# Mutations at the interface of an antibody Fv and a Lar family protein

The target is a Lar family restriction alleviation protein from Alphaproteobacteria: MSYPKIKPCPLCGSSEDMDVYTYDNGCRHVECTTTCGYLGPASSSILWAIRHHNSQRDKTAARHAAALATSPSPSARKDRA

The starting Fv is: VH: QVQLVQSGAEVKKPGSSVKVSCKASGGSIRNRSVSWVRQAPGQGLEWMGWIMPFHGIINYAQKFQGRVIITADESSNTAYMELNSLKSEDTAVYYCAKDKIRTRVTSGEDIADSKGIWGQGTMVTVSS VL: DIVLTQTPLSLPVSLGDQASISCRSSQSLLDSDGINFLHWYLQKPGQSPKLLIYKASNRFSGVPDRFSGSGSGTDFTLKISRVEAEDLGVYFCSQHSFDLPNTFGAGTKLELK

Structure prediction before any mutation:
């Protein structure tokens, strides 16, 4: 089975450091392996981890750019499972 | 090689709280999961929860939801597990572990946070 | 919660014997991508548990090839082709789940006759 191409990291723009990772509990994320630390939406499937990342990539990049343009307030990472 | 060193044994009264520390050396906890497991004397293993500090993901076993708080301090490279409202049934050895494996899908390469390393365990005794 | 039932609970052996340990799950551990999230640990006397097998059949780094895992869905088996003294201890199966709490089996004590 082939998967959709993973869009570039919305934080750092890397294409070559993007992949899907499967955790030992079946959780999947698209991750960027650079120092930016991007973690895509959680999913129980590889295909949907990629699809969710791809569908949200441009919005995530826009939010990141907007946050950099203002004095960022502390943003808490949300609990995800 | 990553090593996990836990805080020392504790004796607690019922109704009190305990906070066990788990300091990593030889590697950062930033991009890695830390799991907490306990073992009552002469009994099996019981999963409590885990944290992925970089990703900000925390998961608690339902049995401990509301009583356990799992945190990490990246600056000290230390994870913590706090268990509140202690009962005698909470008497156990508490372990931290960094044995999560994630698999890169495109290559099939397994990426271990550690080489199957668990802390030495922390005995917590709850007695009146 | 997903219940893991290990059999036997005690397994007396002589060194050099083959050993076989079963783990049965109350729910399927096979996901839509064909991966079984069932793992095996060994706890030697006086030591912390150590990962042996992950995702049903993959040996963790440094684990000898006399250990093998098999099975899918609800029925899983750990085999040791020739038991050595360093293999003695308690074996636990464990399941990790996206939506449900992780759980362990009760353990199988591998001990000398």
């Amino acid at each position: 089975m082939s998967y959709p191409k993973i869009k570039p990291c919305p934080l750092c723009g890397s294409s070559e450091d993007m992949d899907v990772y499967t955790y030992d509990n079946g959780c999947r994320h698209v991750e960027c392996t650079t120092t930016c630390g991007y973690l895509g939406p959680a999913s129980s499937s590889i295909l949907w981890a990629i699809r969710h990342h791809n569908s949200q990539r441009d919005k995530t990049a826009a939010r990141h750019a907007a946050a950099l343009a203002t004095s960022p307030s502390p943003s808490a990472r949300k609990d995800r499972a | 090689q990553v090593q996990l060193v836990q805080s020392g044994a504790e004796v607690k009264k019922p109704g009190s709280s305990v906070k066990v520390s788990c300091k990593a050396s030889g590697g950062s906890i930033r991009n890695r999961s830390v799991s907490w497991v306990r073992q009552a004397p002469g009994q099996g293993l019981e999963w409590m929860g885990w944290i992925m500090p970089f990703h900000g993901i925390i998961n608690y076993a339902q049995k401990f939801q509301g009583r356990v708080i799992i945190t990490a301090d990246e600056s000290s490279n230390t994870a913590y597990m706090e268990l509140n409202s202690l009962k005698s049934e909470d008497t156990a050895v508490y372990y931290c572990a960094k044995d999560k494996i994630r698999t890169r899908v495109t290559s099939g390469e397994d990426i271990a946070d550690s080489k199957g390393i668990w802390g030495q365990g922390t005995m917590v005794t709850v007695s009146s | 919660d997903i219940v893991l039932t290990q059999t036997p609970l005690s397994l007396p052996v002589s060194l050099g014997d083959q050993a076989s340990i079963s783990c049965r799950s109350s729910q399927s551990l096979l996901d839509s991508d064909g991966i079984n999230f069932l793992h095996w640990y060994l706890q030697k006397p006086g030591q912390s548990p150590k990962l042996l097998i992950y995702k049903a059949s993959n040996r963790f780094s440094g684990v000898p090839d006399r250990f093998s895992g098999s099975g899918s869905g609800t029925d899983f088996t750990l085999k040791i082709s020739r038991v050595e003294a360093e293999d003695l201890g308690v074996y636990f199966c464990s399941q990790h789940s996206f939506d449900l709490p992780n759980t362990f089996g009760a353990g199988t004590k591998l001990e000398l006759k």

The site centers on target residues D19 to E31, mostly strands and their connecting loop, flanked by the L39 to S45 loop and helical I46. CDR-H3 runs along D19 to D24, while the VL loops surround N25 and R28. Numbering is sequential along each chain, and binder residues are marked VH or VL. All structures and changes in binding are predictions, not measurements.

## 1. VH I101M and VH R102Y

In CDR-H3, VH I101 shares a backbone hydrogen bond with target D24, while VH R102 lies against Y21 and Y23 and forms a salt bridge with E31. The double mutant is level with the starting design, which remains the current lead. Tyrosine keeps the aromatic contacts, but the salt bridge and backbone bond disappear, suggesting that neither is essential.

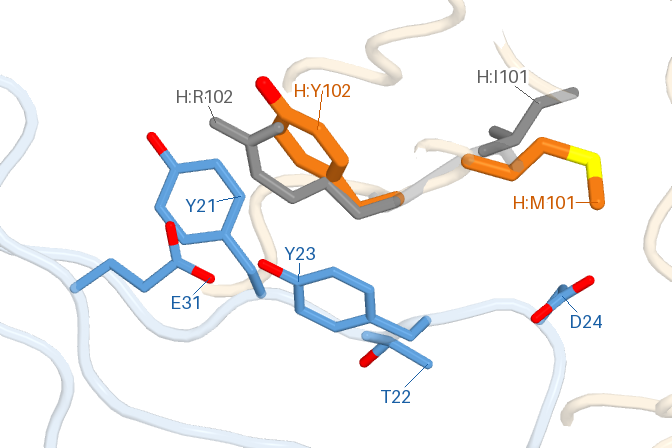
VH I101M and R102Y beside target Y21 to D24 and E31, with old side chains gray, new ones orange and target residues blue. Each close-up shows one of several predicted models, with close polar atoms joined by dashes; the text counts only contacts that most of the models share.

## 2. VH F54Y

VH F54, in CDR-H2, has no consistent target contact. The tyrosine variant is a better predicted binder and becomes the current lead. Its ring rests against target L39, and this nonpolar contact may outweigh the loss of a hydrogen bond from VL H96 to D24.

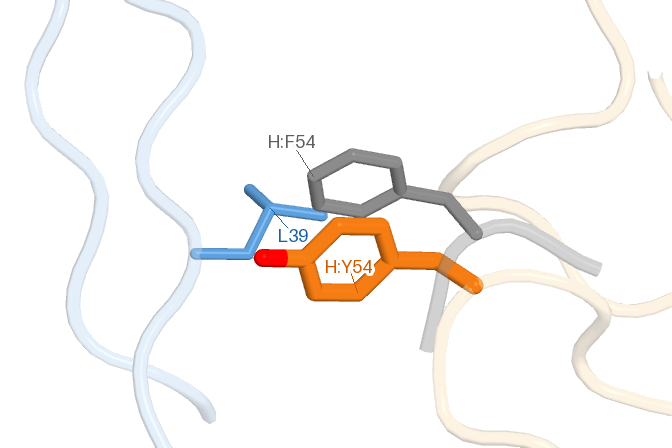
VH F54Y near target L39, with the old binder superimposed on the new pose.

## 3. VL F98N

VL F98, in CDR-L3, bonds backbone to backbone with target N25 and covers G26, C27 and A42 to S44. With asparagine, the modelled interface deteriorates sharply, and the mutation is dropped. No reliable pose emerges. A small polar amide probably cannot replace the ring's broad nonpolar surface.

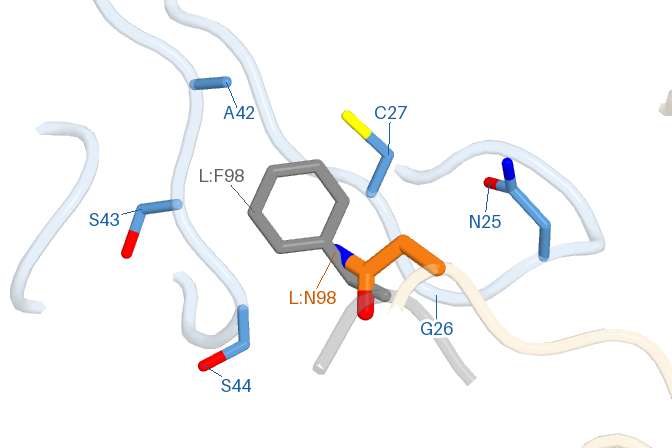
VL F98N with target N25 to C27 and A42 to S44.

## 4. VH R32Y

VH R32, in CDR-H1, lies against target Y23. The mutation is computed to be neutral and is not kept. Tyrosine meets the same ring, now joined by VH N31, so this contact appears not to need a positive charge.

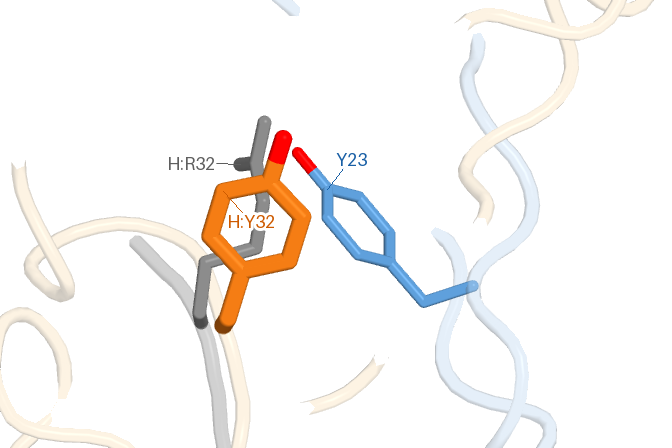
VH R32Y beside target Y23.

## 5. VH I101W and VH R102M

VH I101 supplies the backbone bond to target D24, and VH R102 touches Y21, Y23 and E31. This pair is inferior by the score and is discarded. Tryptophan keeps the bond and presses against D24, methionine retains both tyrosine contacts, and VH T106 gains a backbone bond to D19. The E31 salt bridge goes, but it also went in trial 1 without penalty. The contacts leave the decline unexplained.

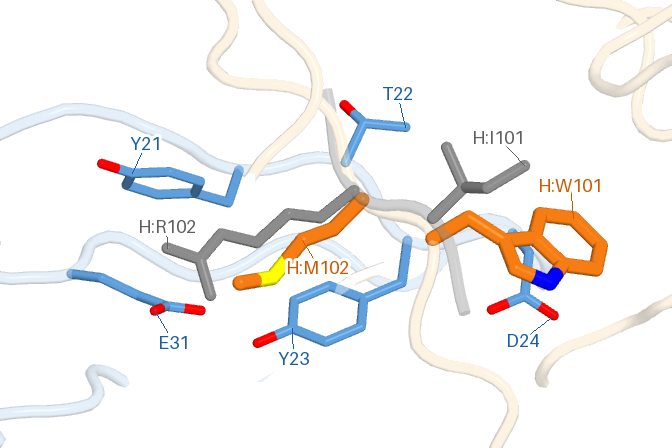
VH I101W and R102M with target Y21 to D24 and E31.

## 6. VH T106R

VH T106, in CDR-H3, touches and hydrogen-bonds to target D19. Predicted binding is essentially unchanged, so threonine stays. Arginine forms a salt bridge and a backbone bond with D19 and reaches the M18 backbone. The cost of ordering a long, exposed side chain may offset these gains.

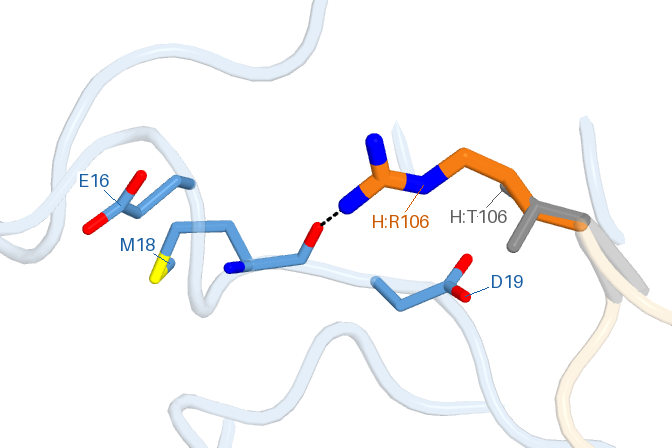
VH T106R near target E16, M18 and D19.

## 7. VH K100P and VL L100R

VH K100, in CDR-H3, only grazes target D24, and VL L100, in CDR-L3, makes no lasting contact. Together the mutations are computed to be favorable, and both enter the current lead. Their own contacts hardly change, but VH H55 gains a hydrogen bond to the G40 backbone. Proline may stiffen CDR-H3, although neither mutation can be credited separately.

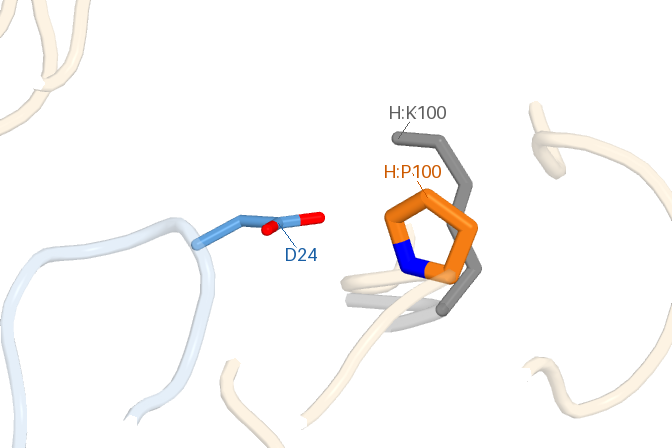
VH K100P beside target D24.

## 8. VH T106S

VH T106 sits against target D19, bonding through both side chain and backbone. The serine variant is superior by the score and is carried forward. It keeps the hydrogen bonding while giving up the close nonpolar contact. Removing the methyl group may let the hydroxyl settle more comfortably against the carboxylate.

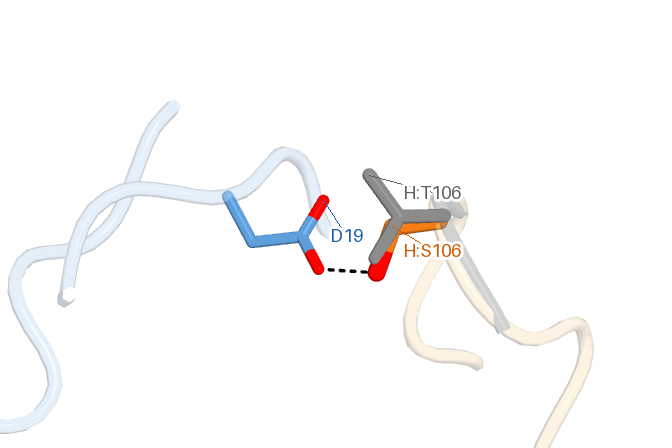
VH T106S beside target D19.

## 9. VH M52L

VH M52, in CDR-H2, contacts target C27. Leucine makes no appreciable difference to the prediction, and the current lead stands. It merely brushes N25, C27 and A42, while VH R30 picks up L39. The methionine contact probably contributes little, or the new one compensates.

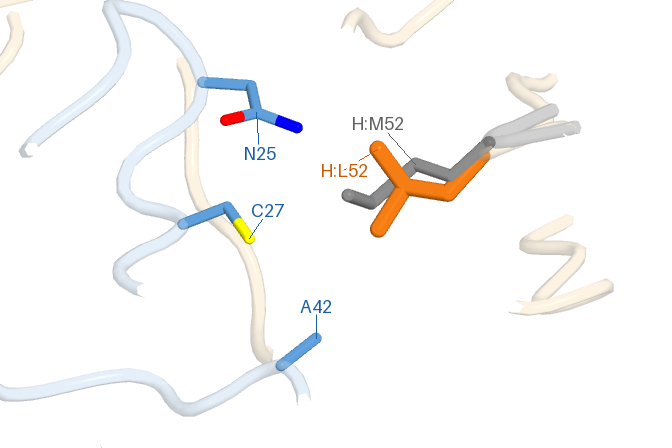
VH M52L near target N25, C27 and A42.

## 10. VL F98L

VL F98 spans target G26, C27 and A42 to S44, with its backbone bonded to N25. The leucine variant ties with the current lead and is not adopted. It preserves all these contacts except G26. Set against the asparagine result, this suggests that nonpolar bulk matters here more than aromaticity.

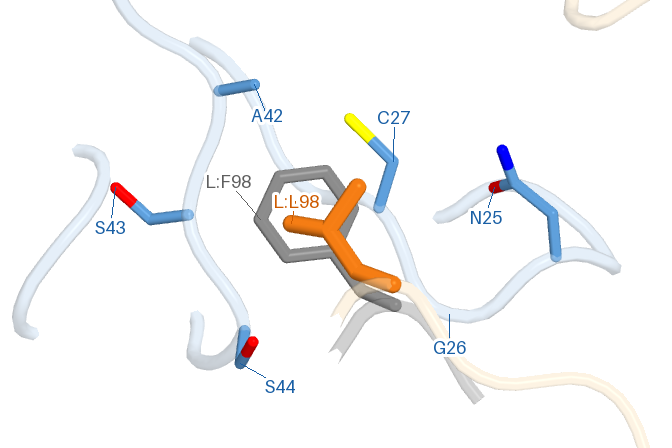
VL F98L with target N25 to C27 and A42 to S44.

## 11. VH S106T and VL R100L

Both mutations restore starting residues. VH S106 hydrogen-bonds to target D19, whereas VL R100 has no stable partner. The result is a poorer predicted binder, so both reversions are rejected. Threonine again presses against D19, this time without the backbone bond, and leucine stays clear of the target. This agrees with trial 8 but does not isolate the role of VL R100.

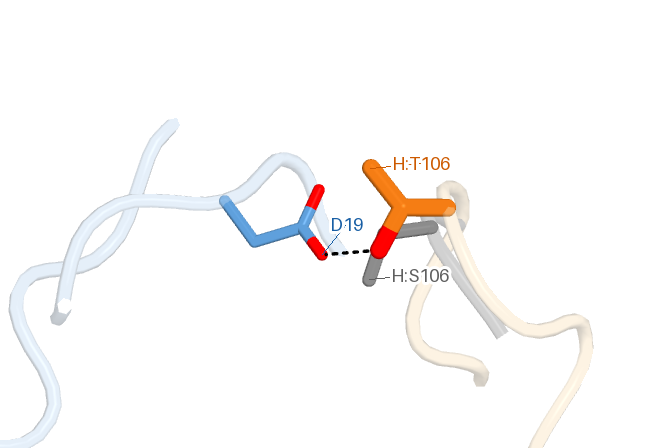
VH S106T beside target D19.

## 12. VH Y54E and VH R104L

VH Y54 contacts target L39, while VH R104, in CDR-H3, lies along D19 and Y21 and hydrogen-bonds to Y21. The combination is computed to be unfavorable and is set aside. Both replacements keep their neighbors, but the Y21 bond disappears, as does the bond from VH H55 to G40. Those losses, or a carboxylate beside nonpolar L39, could be responsible.

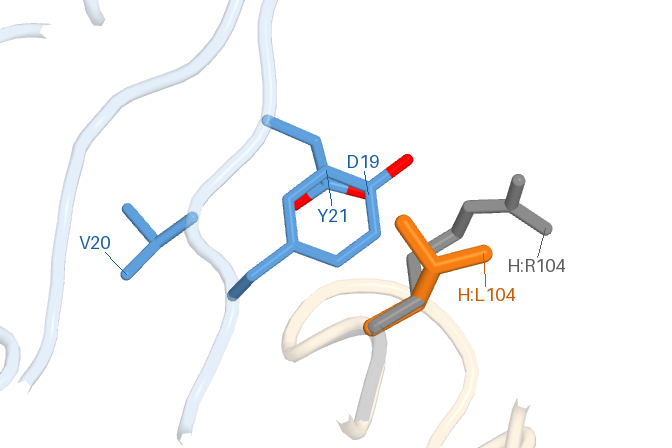
VH R104L with target D19, V20 and Y21.

## 13. VH D99G

VH D99, in CDR-H3, skims target Y23, D24 and N25. The modelled interface neither improves nor deteriorates, and aspartate is retained. Glycine has only a faint contact with D24, and VH H55 loses its G40 bond. Neither that bond nor the acidic side chain seems decisive.

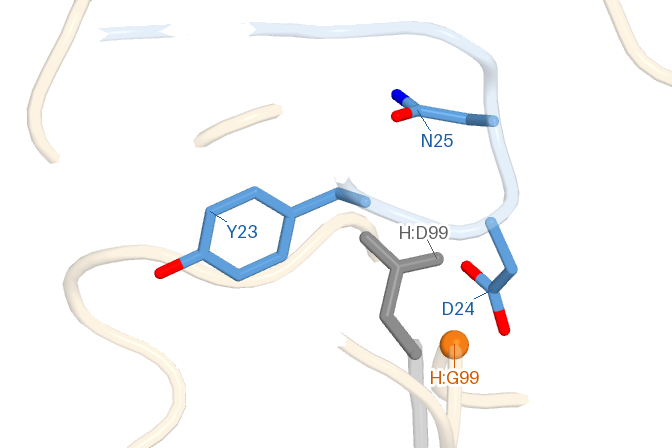
VH D99G near target Y23, D24 and N25.

## 14. VH S106F and VL F37Y

VH S106 hydrogen-bonds to target D19, and VL F37, in CDR-L1, contacts T22, D24, G26 and R28. The double mutant is inferior by the score and is not carried forward. Phenylalanine abandons D19 for Y3, V20 and I50, while tyrosine hydrogen-bonds to R28. Elsewhere, contacts with Y23 and D24 appear, but VL D33 loses I46 and VL F98 loses G26. Losing the D19 bonds is a plausible cause, though either mutation may contribute.

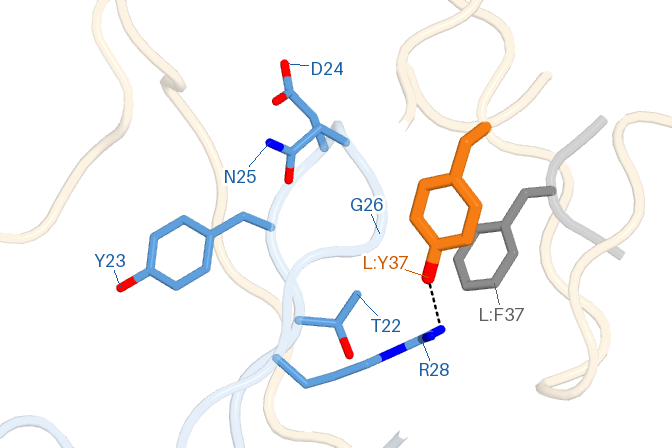
VL F37Y with target T22 to G26 and R28.

## 15. VL D33F and VL I35Q

In CDR-L1, VL D33 forms a salt bridge with target R28 and a hydrogen bond to the I46 backbone, while VL I35 lightly touches T22 and R28. The pair is computed to be about equivalent to the current lead, which is kept. Phenylalanine lies against Y3, R28, S45 and I46, and glutamine remains peripheral. The added ring contacts may compensate for the lost polar bonds.

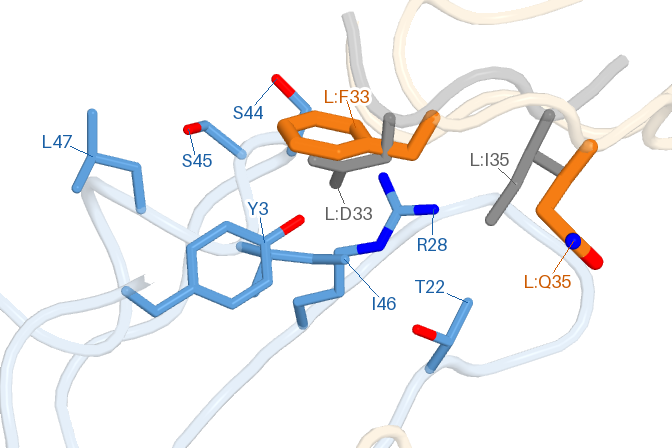
VL D33F and I35Q near target Y3, T22, R28 and S44 to L47.

## The final design and what the predictions favor

The best design, from trial 8, combines VH F54Y, K100P and T106S with VL L100R: VH: QVQLVQSGAEVKKPGSSVKVSCKASGGSIRNRSVSWVRQAPGQGLEWMGWIMPYHGIINYAQKFQGRVIITADESSNTAYMELNSLKSEDTAVYYCAKDPIRTRVSSGEDIADSKGIWGQGTMVTVSS VL: DIVLTQTPLSLPVSLGDQASISCRSSQSLLDSDGINFLHWYLQKPGQSPKLLIYKASNRFSGVPDRFSGSGSGTDFTLKISRVEAEDLGVYFCSQHSFDRPNTFGAGTKLELK

It is a far better predicted binder than the start, with moderate confidence in the modelled interface.

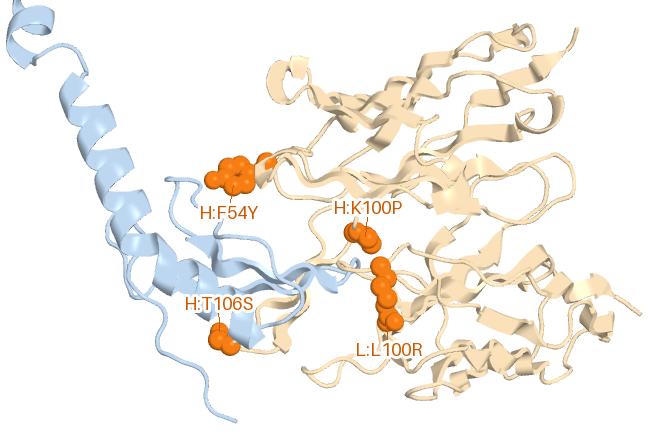
The final complex, with the target pale blue, the binder pale orange and mutated side chains as orange spheres.

The modelled interface rests on backbone pairing of VH T103 and V105 with target T22 and V20, and on VL D31, D33 and F37 around R28. These side chains are untested or changed only in pairs.

The predictions favor a large nonpolar residue, phenylalanine or leucine, at VL 98 over target C27 and A42 to S44. They also favor serine at VH 106 against D19 and tyrosine at VH 54 against L39. VH P100 and VL R100 are supported as a pair. VH 32, 52 and 99 tolerate the replacements tried, and a new salt bridge to D19 brings no computed gain.

Above all, the predictions argue against asparagine at VL 98. They also disfavor VH W101 with VH M102, VH E54 with VH L104, and VH F106 with VL Y37.